# Reshaping a minibinder against a Giardia protein

The surface this binder covers has a floor of beta strands, bordered by helices and loops. It mixes nonpolar and aromatic side chains with lysines, a glutamate and stretches of exposed backbone. It belongs to a pyridoxamine 5'-phosphate oxidase N-terminal domain-containing protein from Giardia intestinalis, and our 94-residue minibinder lies against it using helices 1 and 3.

Target sequence: MVDPKLIELNEGAKHIATIAYLNEKGYPDSEPTTVLYTKTLDRLVTAVNKNSAKVKAVTNNPMFTFKIGQPFGDSALVMAKARIIPQGQEPQAFADVWCDQISKYFKGGASDPDMVLLVAEIEDVAWRLKN

Starting binder: SPPLTAREVDEKQNALIALDLIKELLKDIDETEEEIEENGSSSSASAAADRAALAARRVKLKEMAREIKREGRVRDFEAIVVLLSMINMIAASV

Computed backbone of the complex, before any changes:
């Protein structure tokens, strides 16, 4: 079960996090991504273009992170292995995450053939929470 | 025309993500200003300071959005995330 605090932190950051991964040259690389929750799989995911550098990179080496939250506030580093779900598989998971926020990224709609889900199989979470 | 490289695919999505975040933050600024106005202490020095900080953040966000639209890429996504954090701190204090 995904920890509800991750969902809360993600909402506070407008569902936008930093994804980091090992690129094709073996160096750390990072960029913004939209992080969404699918109840169907009980997983955090990001909807990305199948032809992107991040998908190619995690296909080679599945280790990646989401940094969720705020730089001067509460945050979490989610350490995970990537699992790619192609369009056409797990249609309920795609439906769970389809929203106005990501509709601008995929002109073909919820069934856009270029859209895949990058699923975080979470291995550890490092928390930075203020009390 | 040639298809986008893998890097160009990332850059295009990154620019759209940045513009969407800016739009959401501008909406948050509008909502926070409304909350300050509806607060019984809307004329206080702390309310005036909050309104000034929000106005400065709005100007910066609009400038960043114009730059991203003009260039078709985002140069400094982390600056937008910093602005998100600053706006959230003001909103929490209202």
């Amino acid at each position: 079960m995904v920890d509800p605090k991750l969902i809360e932190l993600n909402e506070g950051a407008k569902h936008i996090a930093t994804i980091a991964y090992l690129n094709e040259k073996g160096y750390p690389d990072s960029e913004p991504t939209t992080v969404l929750y699918t109840k169907t799989l009980d997983r955090l995911v990001t909807a990305v273009n199948k032809n992107s550098a991040k998908v190619k990179a995690v296909t080679n080496n599945p280790m990646f992170t989401f940094k969720i939250g705020q730089p001067f506030g509460d945050s979490a580093l989610v350490m995970a292995k990537a699992r790619i779900i192609p369009q056409g598989q797990e249609p309920q998971a795609f439906a769970d995450v389809w929203c106005d926020q990501i509709s601008k990224y995929f002109k073909g709609g919820a069934s856009d053939p270029d859209m895949v889900l990058l699923v975080a199989e979470i291995e550890d979470v490092a928390w930075r929470l203020k009390n | 025309s040639p298809p986008l490289t893998a890097r160009e695919v990332d850059e295009k999505q990154n620019a759209l993500i940045a513009l969407d975040l800016i739009k959401e933050l501008l909406k948050d600024i509008d909502e926070t200003e409304e909350e300050i106005e509806e607060n019984g202490s809307s004329s206080s020095a702390s309310a005036a300071a909050d309104r000034a900080a929000l106005a400065a953040r709005r100007v910066k966000l609009k400038e960043m959005a114009r730059e991203i639209k003009r260039e078709g890429r985002v140069r400094d996504f982390e600056a937008i995330v910093v602005l998100l954090s600053m706006i959230n701190m003001i909103a929490a204090s209202v």

Every structure here is computed, and effects on binding are judged from those models rather than measured. A script chooses the replacements, always making them in the binder and building on the best design so far.

## E24→M

Binder E24, on helix 1, rests against target K14. When E24→M is introduced into the starting design, predicted binding improves, and the replacement is kept.

Methionine still touches that lysine. Elsewhere, binder Q13 meets target Y105, and binder K23 no longer sits near the like-charged target K104. The benefit may come from these shifts as much as from methionine's flexible, nonpolar chain.

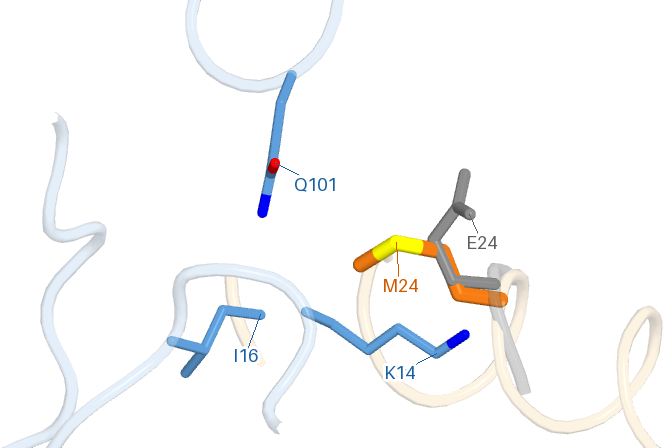
E24→M, with the old side chain in gray, the new one in orange, and target K14, I16 and Q101 in blue. Throughout, dashed lines are the polar contacts of just the one model drawn; a bond that most other predictions lack is treated as absent in the text.

## L84→H

On helix 3, binder L84 lies against target A13 and Q70. As far as modelled binding goes, L84→H is beneficial, and this mutant becomes the best design so far.

Histidine keeps those neighbors, reaches target K14 and hydrogen-bonds to Q70, while binder N88 gives up its own bond to Q70. A ring that can both pack and hydrogen-bond plausibly suits this partly polar spot.

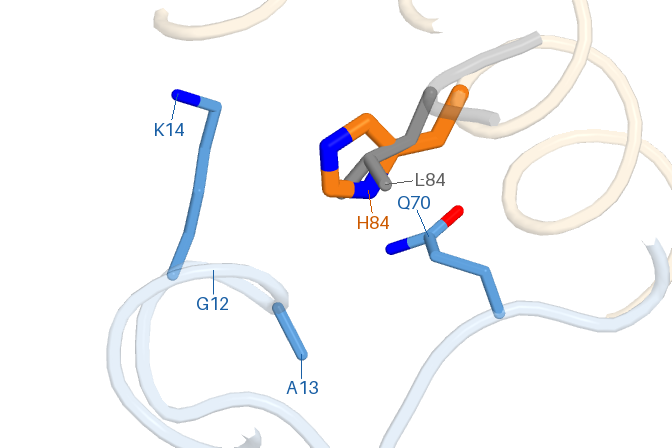
L84→H beside target G12, A13, K14 and Q70.

## L21→Y

Binder L21, on helix 1, touches target I16. If you make L21→Y, predicted binding stays put, so leucine remains. Tyrosine spans target I16 and K14, but the extra reach brings no evident benefit.

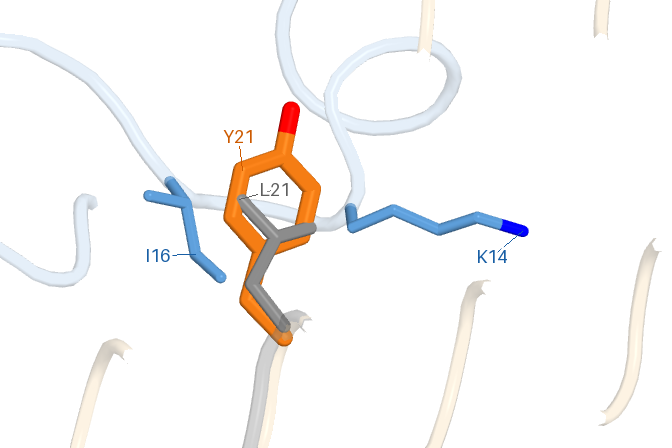
L21→Y with target K14 and I16.

## A6→S

Early in helix 1, binder A6 nestles against target A53 and K56, with a backbone-to-backbone hydrogen bond to A53. Expected affinity with A6→S shows no real departure from the best design so far, and alanine stays.

Serine preserves these contacts and also touches target S52. Either small side chain seems to let the backbones meet.

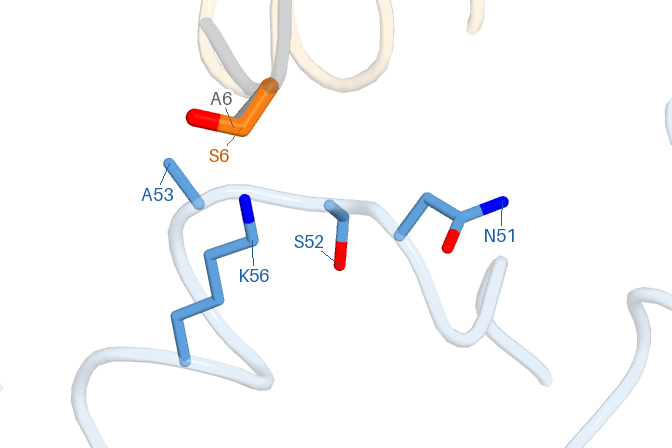
A6→S near target N51, S52, A53 and K56.

## N14→K

Binder N14, on helix 1, sits over target E31 and P32 in the strand floor. The N14→K mutant is predicted to bind worse and is dropped.

The new lysine touches P32 but forms no salt bridge with E31. Binder A6, D10 and Q13 also lose hydrogen bonds to the target backbone, suggesting that the longer chain disturbs the seating of the helix.

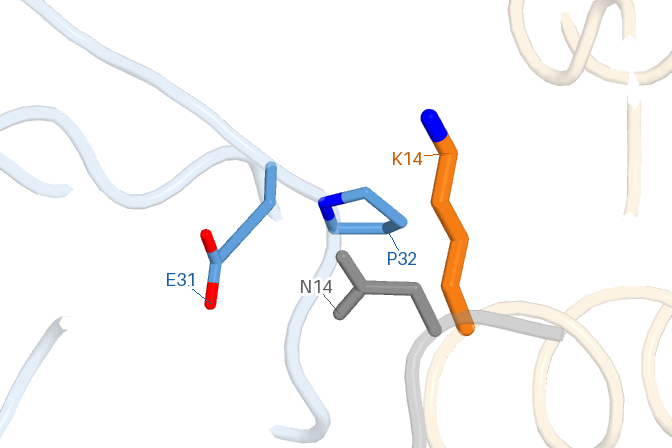
Binder N14→K with target E31 and P32.

## A6→V + N14→H + D20→Q + M89→F

Binder A6 bonds to target A53, and binder N14 touches target E31 and P32. Further along, binder D20 forms a salt bridge with target K104, while M89 on helix 3 meets target F72. When these replacements enter together, computed binding declines sharply, and none is kept.

Histidine hydrogen-bonds to E31, but valine loses the backbone bond, glutamine loses the salt bridge, and phenylalanine finds no lasting contact. Binder D10 also loses part of its hold. The blame cannot be assigned to any single replacement.

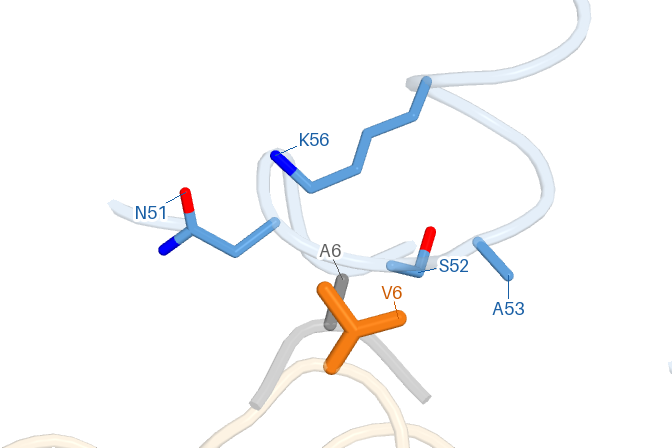
A6→V near target N51, S52, A53 and K56.

## V82→L

Binder V82, on helix 3, leans on F72 in a target loop. For predicted binding, V82→L is neutral, and valine stays. Leucine meets the same ring, so its extra carbon appears to add little.

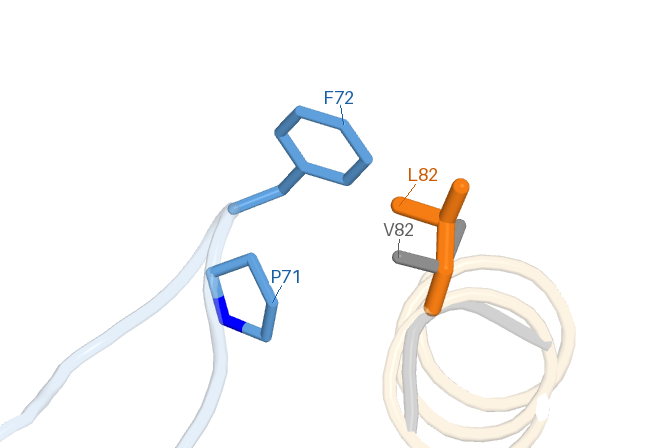
V82→L beside target P71 and F72.

## Q13→I + I17→V + L25→I + V81→P

Binder Q13 bonds to the backbone of target A47 and touches Y105, while binder I17 sits among target I16, P32, T33 and Y105. Binder L25 grazes target K14, and binder V81 meets target P71. Make these replacements together and modelled binding goes down steeply, so the mutant is discarded.

The prediction cannot place this binder reliably, leaving no new contacts to interpret. Proline may disrupt helix 3, since it lacks the backbone NH that helices use for hydrogen bonding, but the other replacements could contribute too.

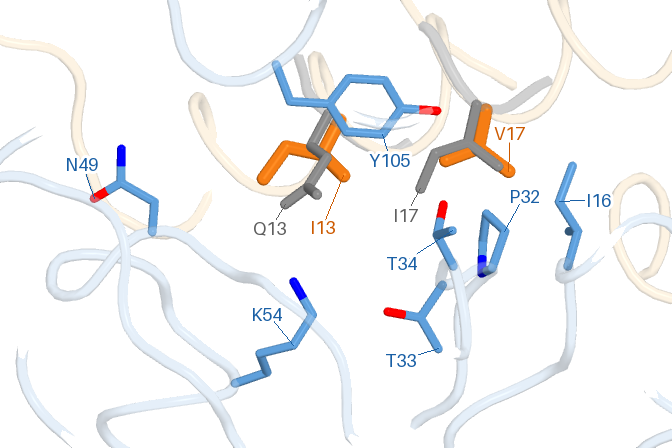
I17→V and Q13→I, laid onto the earlier design's pose, with target I16, P32, T33, T34, N49, K54 and Y105.

## V9→I + Q13→M + G40→P + V81→L

On helix 1, binder V9 touches target N49 and S52, and binder Q13 links target A47 and Y105. Binder G40 lies in a loop without a regular target partner, and binder V81 rests on target P71. Expected affinity improves over the best design so far, and the whole set is carried forward.

Isoleucine adds target N51 to its neighbors. Methionine gives up the A47 bond and lies against target Y105 and F106. Leucine stays on P71, and the new proline remains out of contact. Fuller nonpolar packing or a stiffer loop could explain the gain, but this mutant cannot separate them.

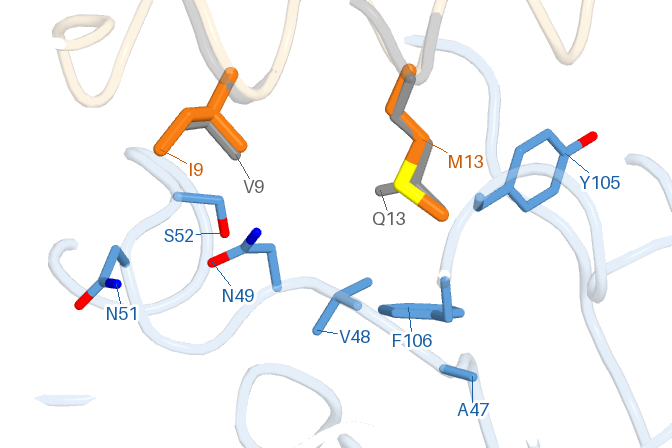
Q13→M and V9→I among target A47, V48, N49, N51, S52, Y105 and F106.

## L25→A

Binder L25, on helix 1, only brushes target K14. The L25→A mutant is predicted to bind far worse, so leucine is retained.

Alanine makes no consistent target contact, and over on helix 3, binder H84 loses target A13 and Q70. The leucine's own slight contact hardly explains so large an effect. It may instead help hold the binder's helices in position.

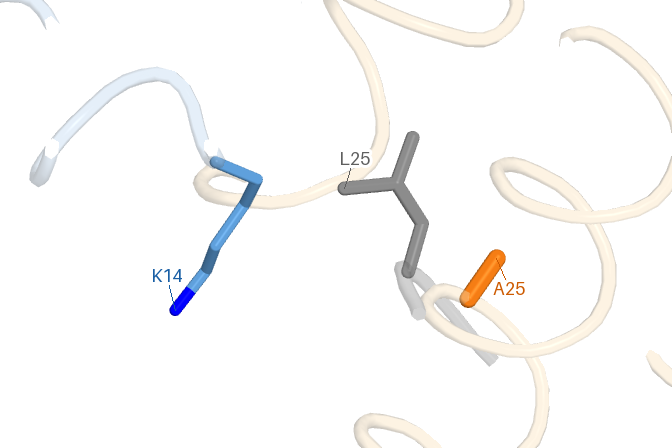
L25→A with target K14.

## N14→R

Binder N14 still lies against target E31 and P32. When N14→R is introduced, computed binding declines steeply, and the replacement is rejected.

Arginine merely skims P32, while binder A6 and D10 lose hydrogen bonds to the target backbone. As with lysine, a long positive chain seems to fit poorly here despite the nearby glutamate.

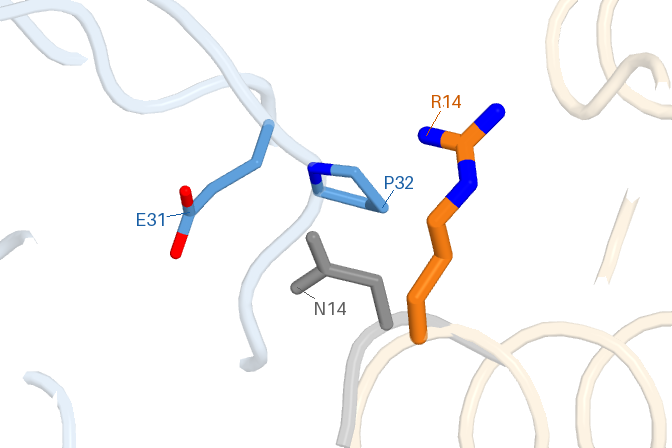
N14→R beside target E31 and P32.

## M13→Q

Binder M13 contacts target Y105 and F106, and this replacement restores the starting residue. As far as predicted binding goes, M13→Q is neutral, so methionine stays.

Glutamine keeps Y105 and trades F106 for the bond to the backbone of target A47, apparently an even exchange. The earlier combined gain therefore seems not to depend on methionine.

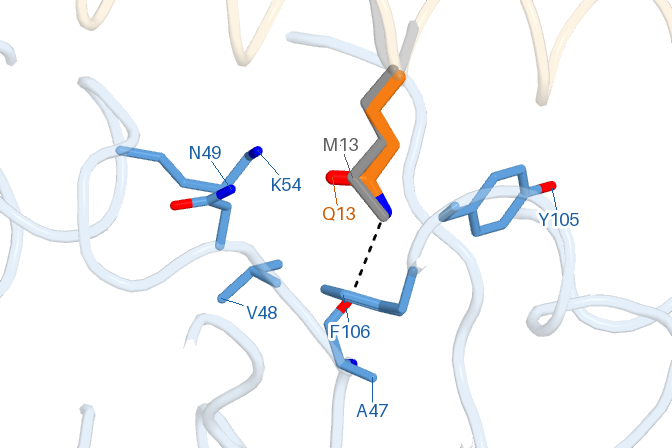
M13→Q among target A47, V48, N49, K54, Y105 and F106.

## D10→W

Binder D10, on helix 1, touches target S52, hydrogen-bonds to the backbone of A53 and K54, and forms a salt bridge with K54. It also sits near the like charge of target E31. If you make D10→W, expected binding goes down a long way, and aspartate is kept.

Tryptophan rests on E31 without any of those polar bonds, and binder A6 loses its backbone bond too. A small carboxylate appears well matched to the start of this target helix, even with a glutamate close by.

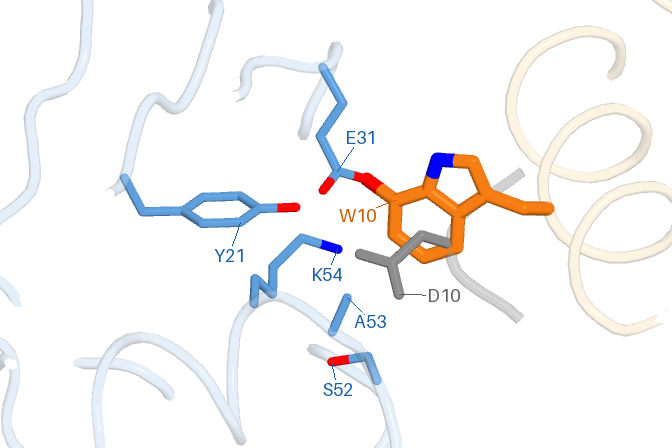
D10→W with target Y21, E31, S52, A53 and K54.

## H84→N

Binder H84 fits against target A13, K14 and Q70, hydrogen-bonding to the last. Predicted affinity with H84→N falls far below that of the best design so far, so histidine remains.

Asparagine makes only glancing contact with target G12, K14 and Q70. Leucine offered bulk and asparagine offers polarity, but this site seems to reward having both.

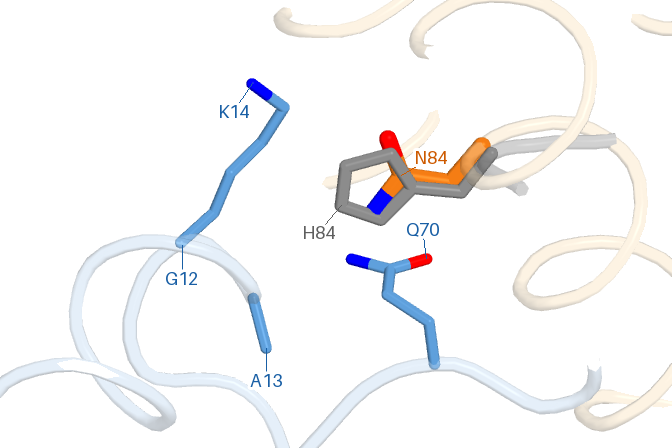
H84→N beside target G12, A13, K14 and Q70.

## L16→A + D28→G + F77→Y + L81→V

On helix 1, L16 touches target Y105 and D28 forms a salt bridge with target K14. On helix 3, F77 covers target I16 and P32, and L81 meets target P71. The combined mutant binds far worse in the model and is set aside.

Alanine and valine keep their partners, but glycine loses the salt bridge and tyrosine loses I16. Binder V82 and H84 shed contacts as well. Glycine might also loosen helix 1, though no individual cause is isolated.

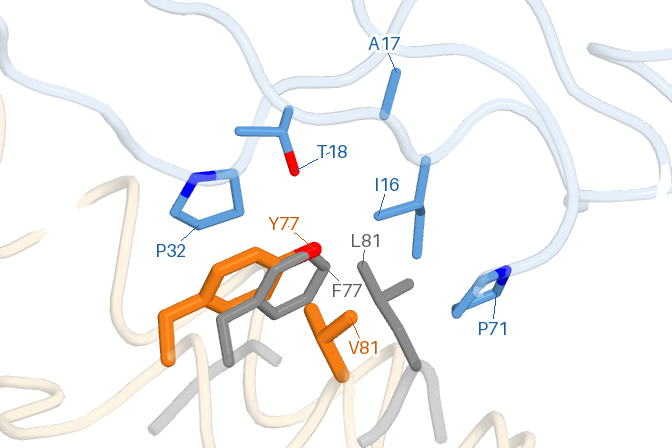
F77→Y and L81→V with target I16, A17, T18, P32 and P71.

## L21→Y, revisited

Binder L21 still touches target I16, now in a design carrying I9, M13, P40 and L81. When L21→Y is introduced here, predicted binding holds steady, and leucine again stays.

Tyrosine once more adds target K14, while contacts shuffle along helix 3. The position appears to tolerate this ring without profiting from it.

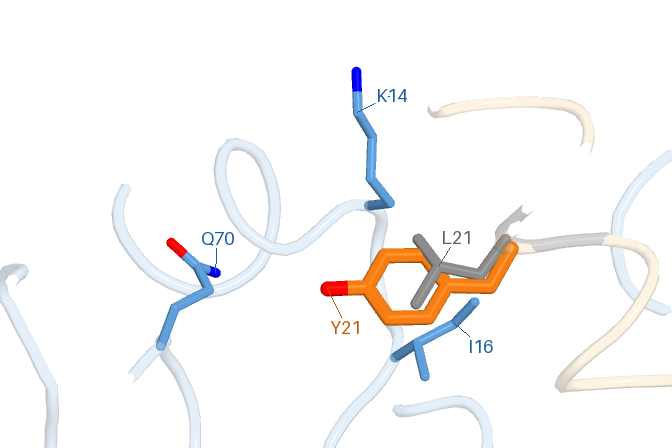
L21→Y near target K14, I16 and Q70.

## I9→Q + D10→E + L16→Y + D20→M

Along helix 1, I9 meets target N49, N51 and S52, while binder D10 grips target A53 and K54. Binder L16 touches target Y105, and binder D20 bonds to target K104 and Y105. For computed binding, this combination is strongly detrimental, and it is not kept.

Glutamate retains the K54 salt bridge but loses the backbone bonds, hinting that length matters as well as charge. Glutamine scarcely reaches N49, tyrosine shifts to K104, and methionine has no stable partner. Binder A6 also comes away from target A53. Any of these changes could contribute.

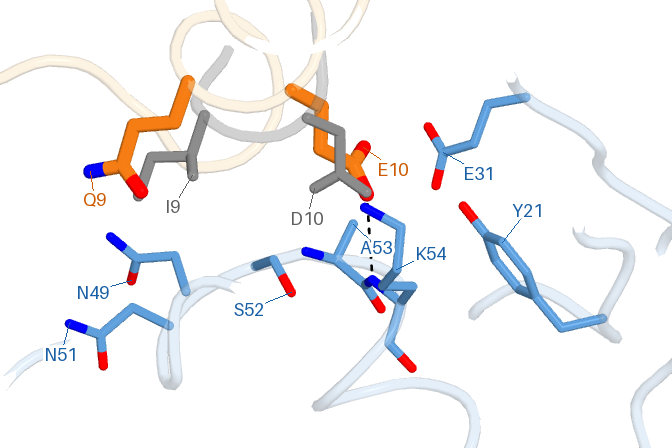
D10→E and I9→Q among target Y21, E31, N49, N51, S52, A53 and K54.

## I17→F + L21→F + V82→M + M89→L

Binder I17 contacts target I16, P32, T33 and Y105. Binder L21 shares target I16, and binder V82 and M89 both touch target F72. This mutant is predicted to bind far worse and is discarded.

Binder F17 trades target I16 for T34, binder F21 adds target K14, and binder M82 adds target P71, while the new leucine falls out of contact. Binder L81 loses P71, and binder H84 loses target Q70. The added bulk may collectively push helix 3 out of position.

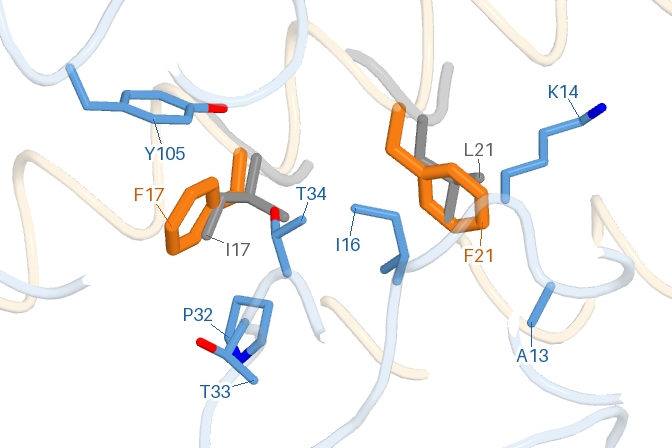
I17→F and L21→F with target A13, K14, I16, P32, T33, T34 and Y105.

## What this target wants from a binder

The best design overall carries V9→I + Q13→M + E24→M + G40→P + V81→L + L84→H. It is predicted to bind far better than the start, with a confidently modelled interface.

Final binder: SPPLTAREIDEKMNALIALDLIKMLLKDIDETEEEIEENPSSSSASAAADRAALAARRVKLKEMAREIKREGRVRDFEAILVLHSMINMIAASV

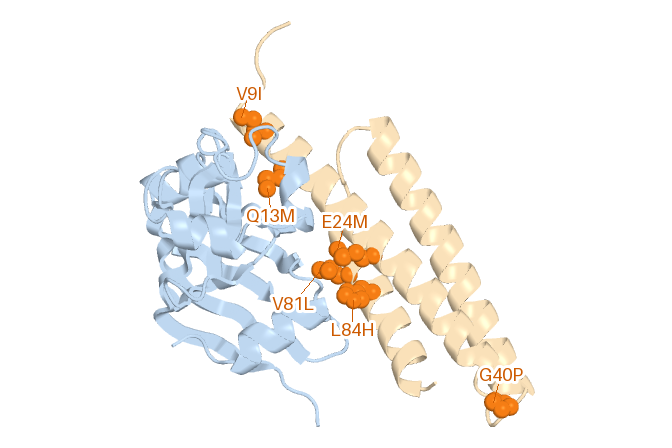
The final complex, with the target in pale blue, the binder in pale orange, and side chains that differ from the start as orange spheres.

On helix 1, the predictions favor a close fit against target S52 to K54, with a small residue at binder position 6 and aspartate at 10. Asparagine at 14 fares better than lysine or arginine. Position 13 accepts methionine or glutamine, 21 accepts leucine or tyrosine, and 24 prefers methionine to glutamate. On helix 3, they favor histidine at 84, which both packs and bonds against target Q70.

The best model also places binder I17 and F77 over target I16 and P32, nonpolar residues at 81, 82 and 89 against target P71 and F72, and acids at 20 and 28 opposite target K104 and K14. Apart from 82, these positions change only in combinations, so their individual requirements are less certain.

The predictions argue against long positive chains at 14, tryptophan at 10 and asparagine at 84, and more tentatively against proline or glycine within the contact helices or several bulkier residues at once. They also favor keeping leucine at 25, which hardly touches the target but may support the residues that do.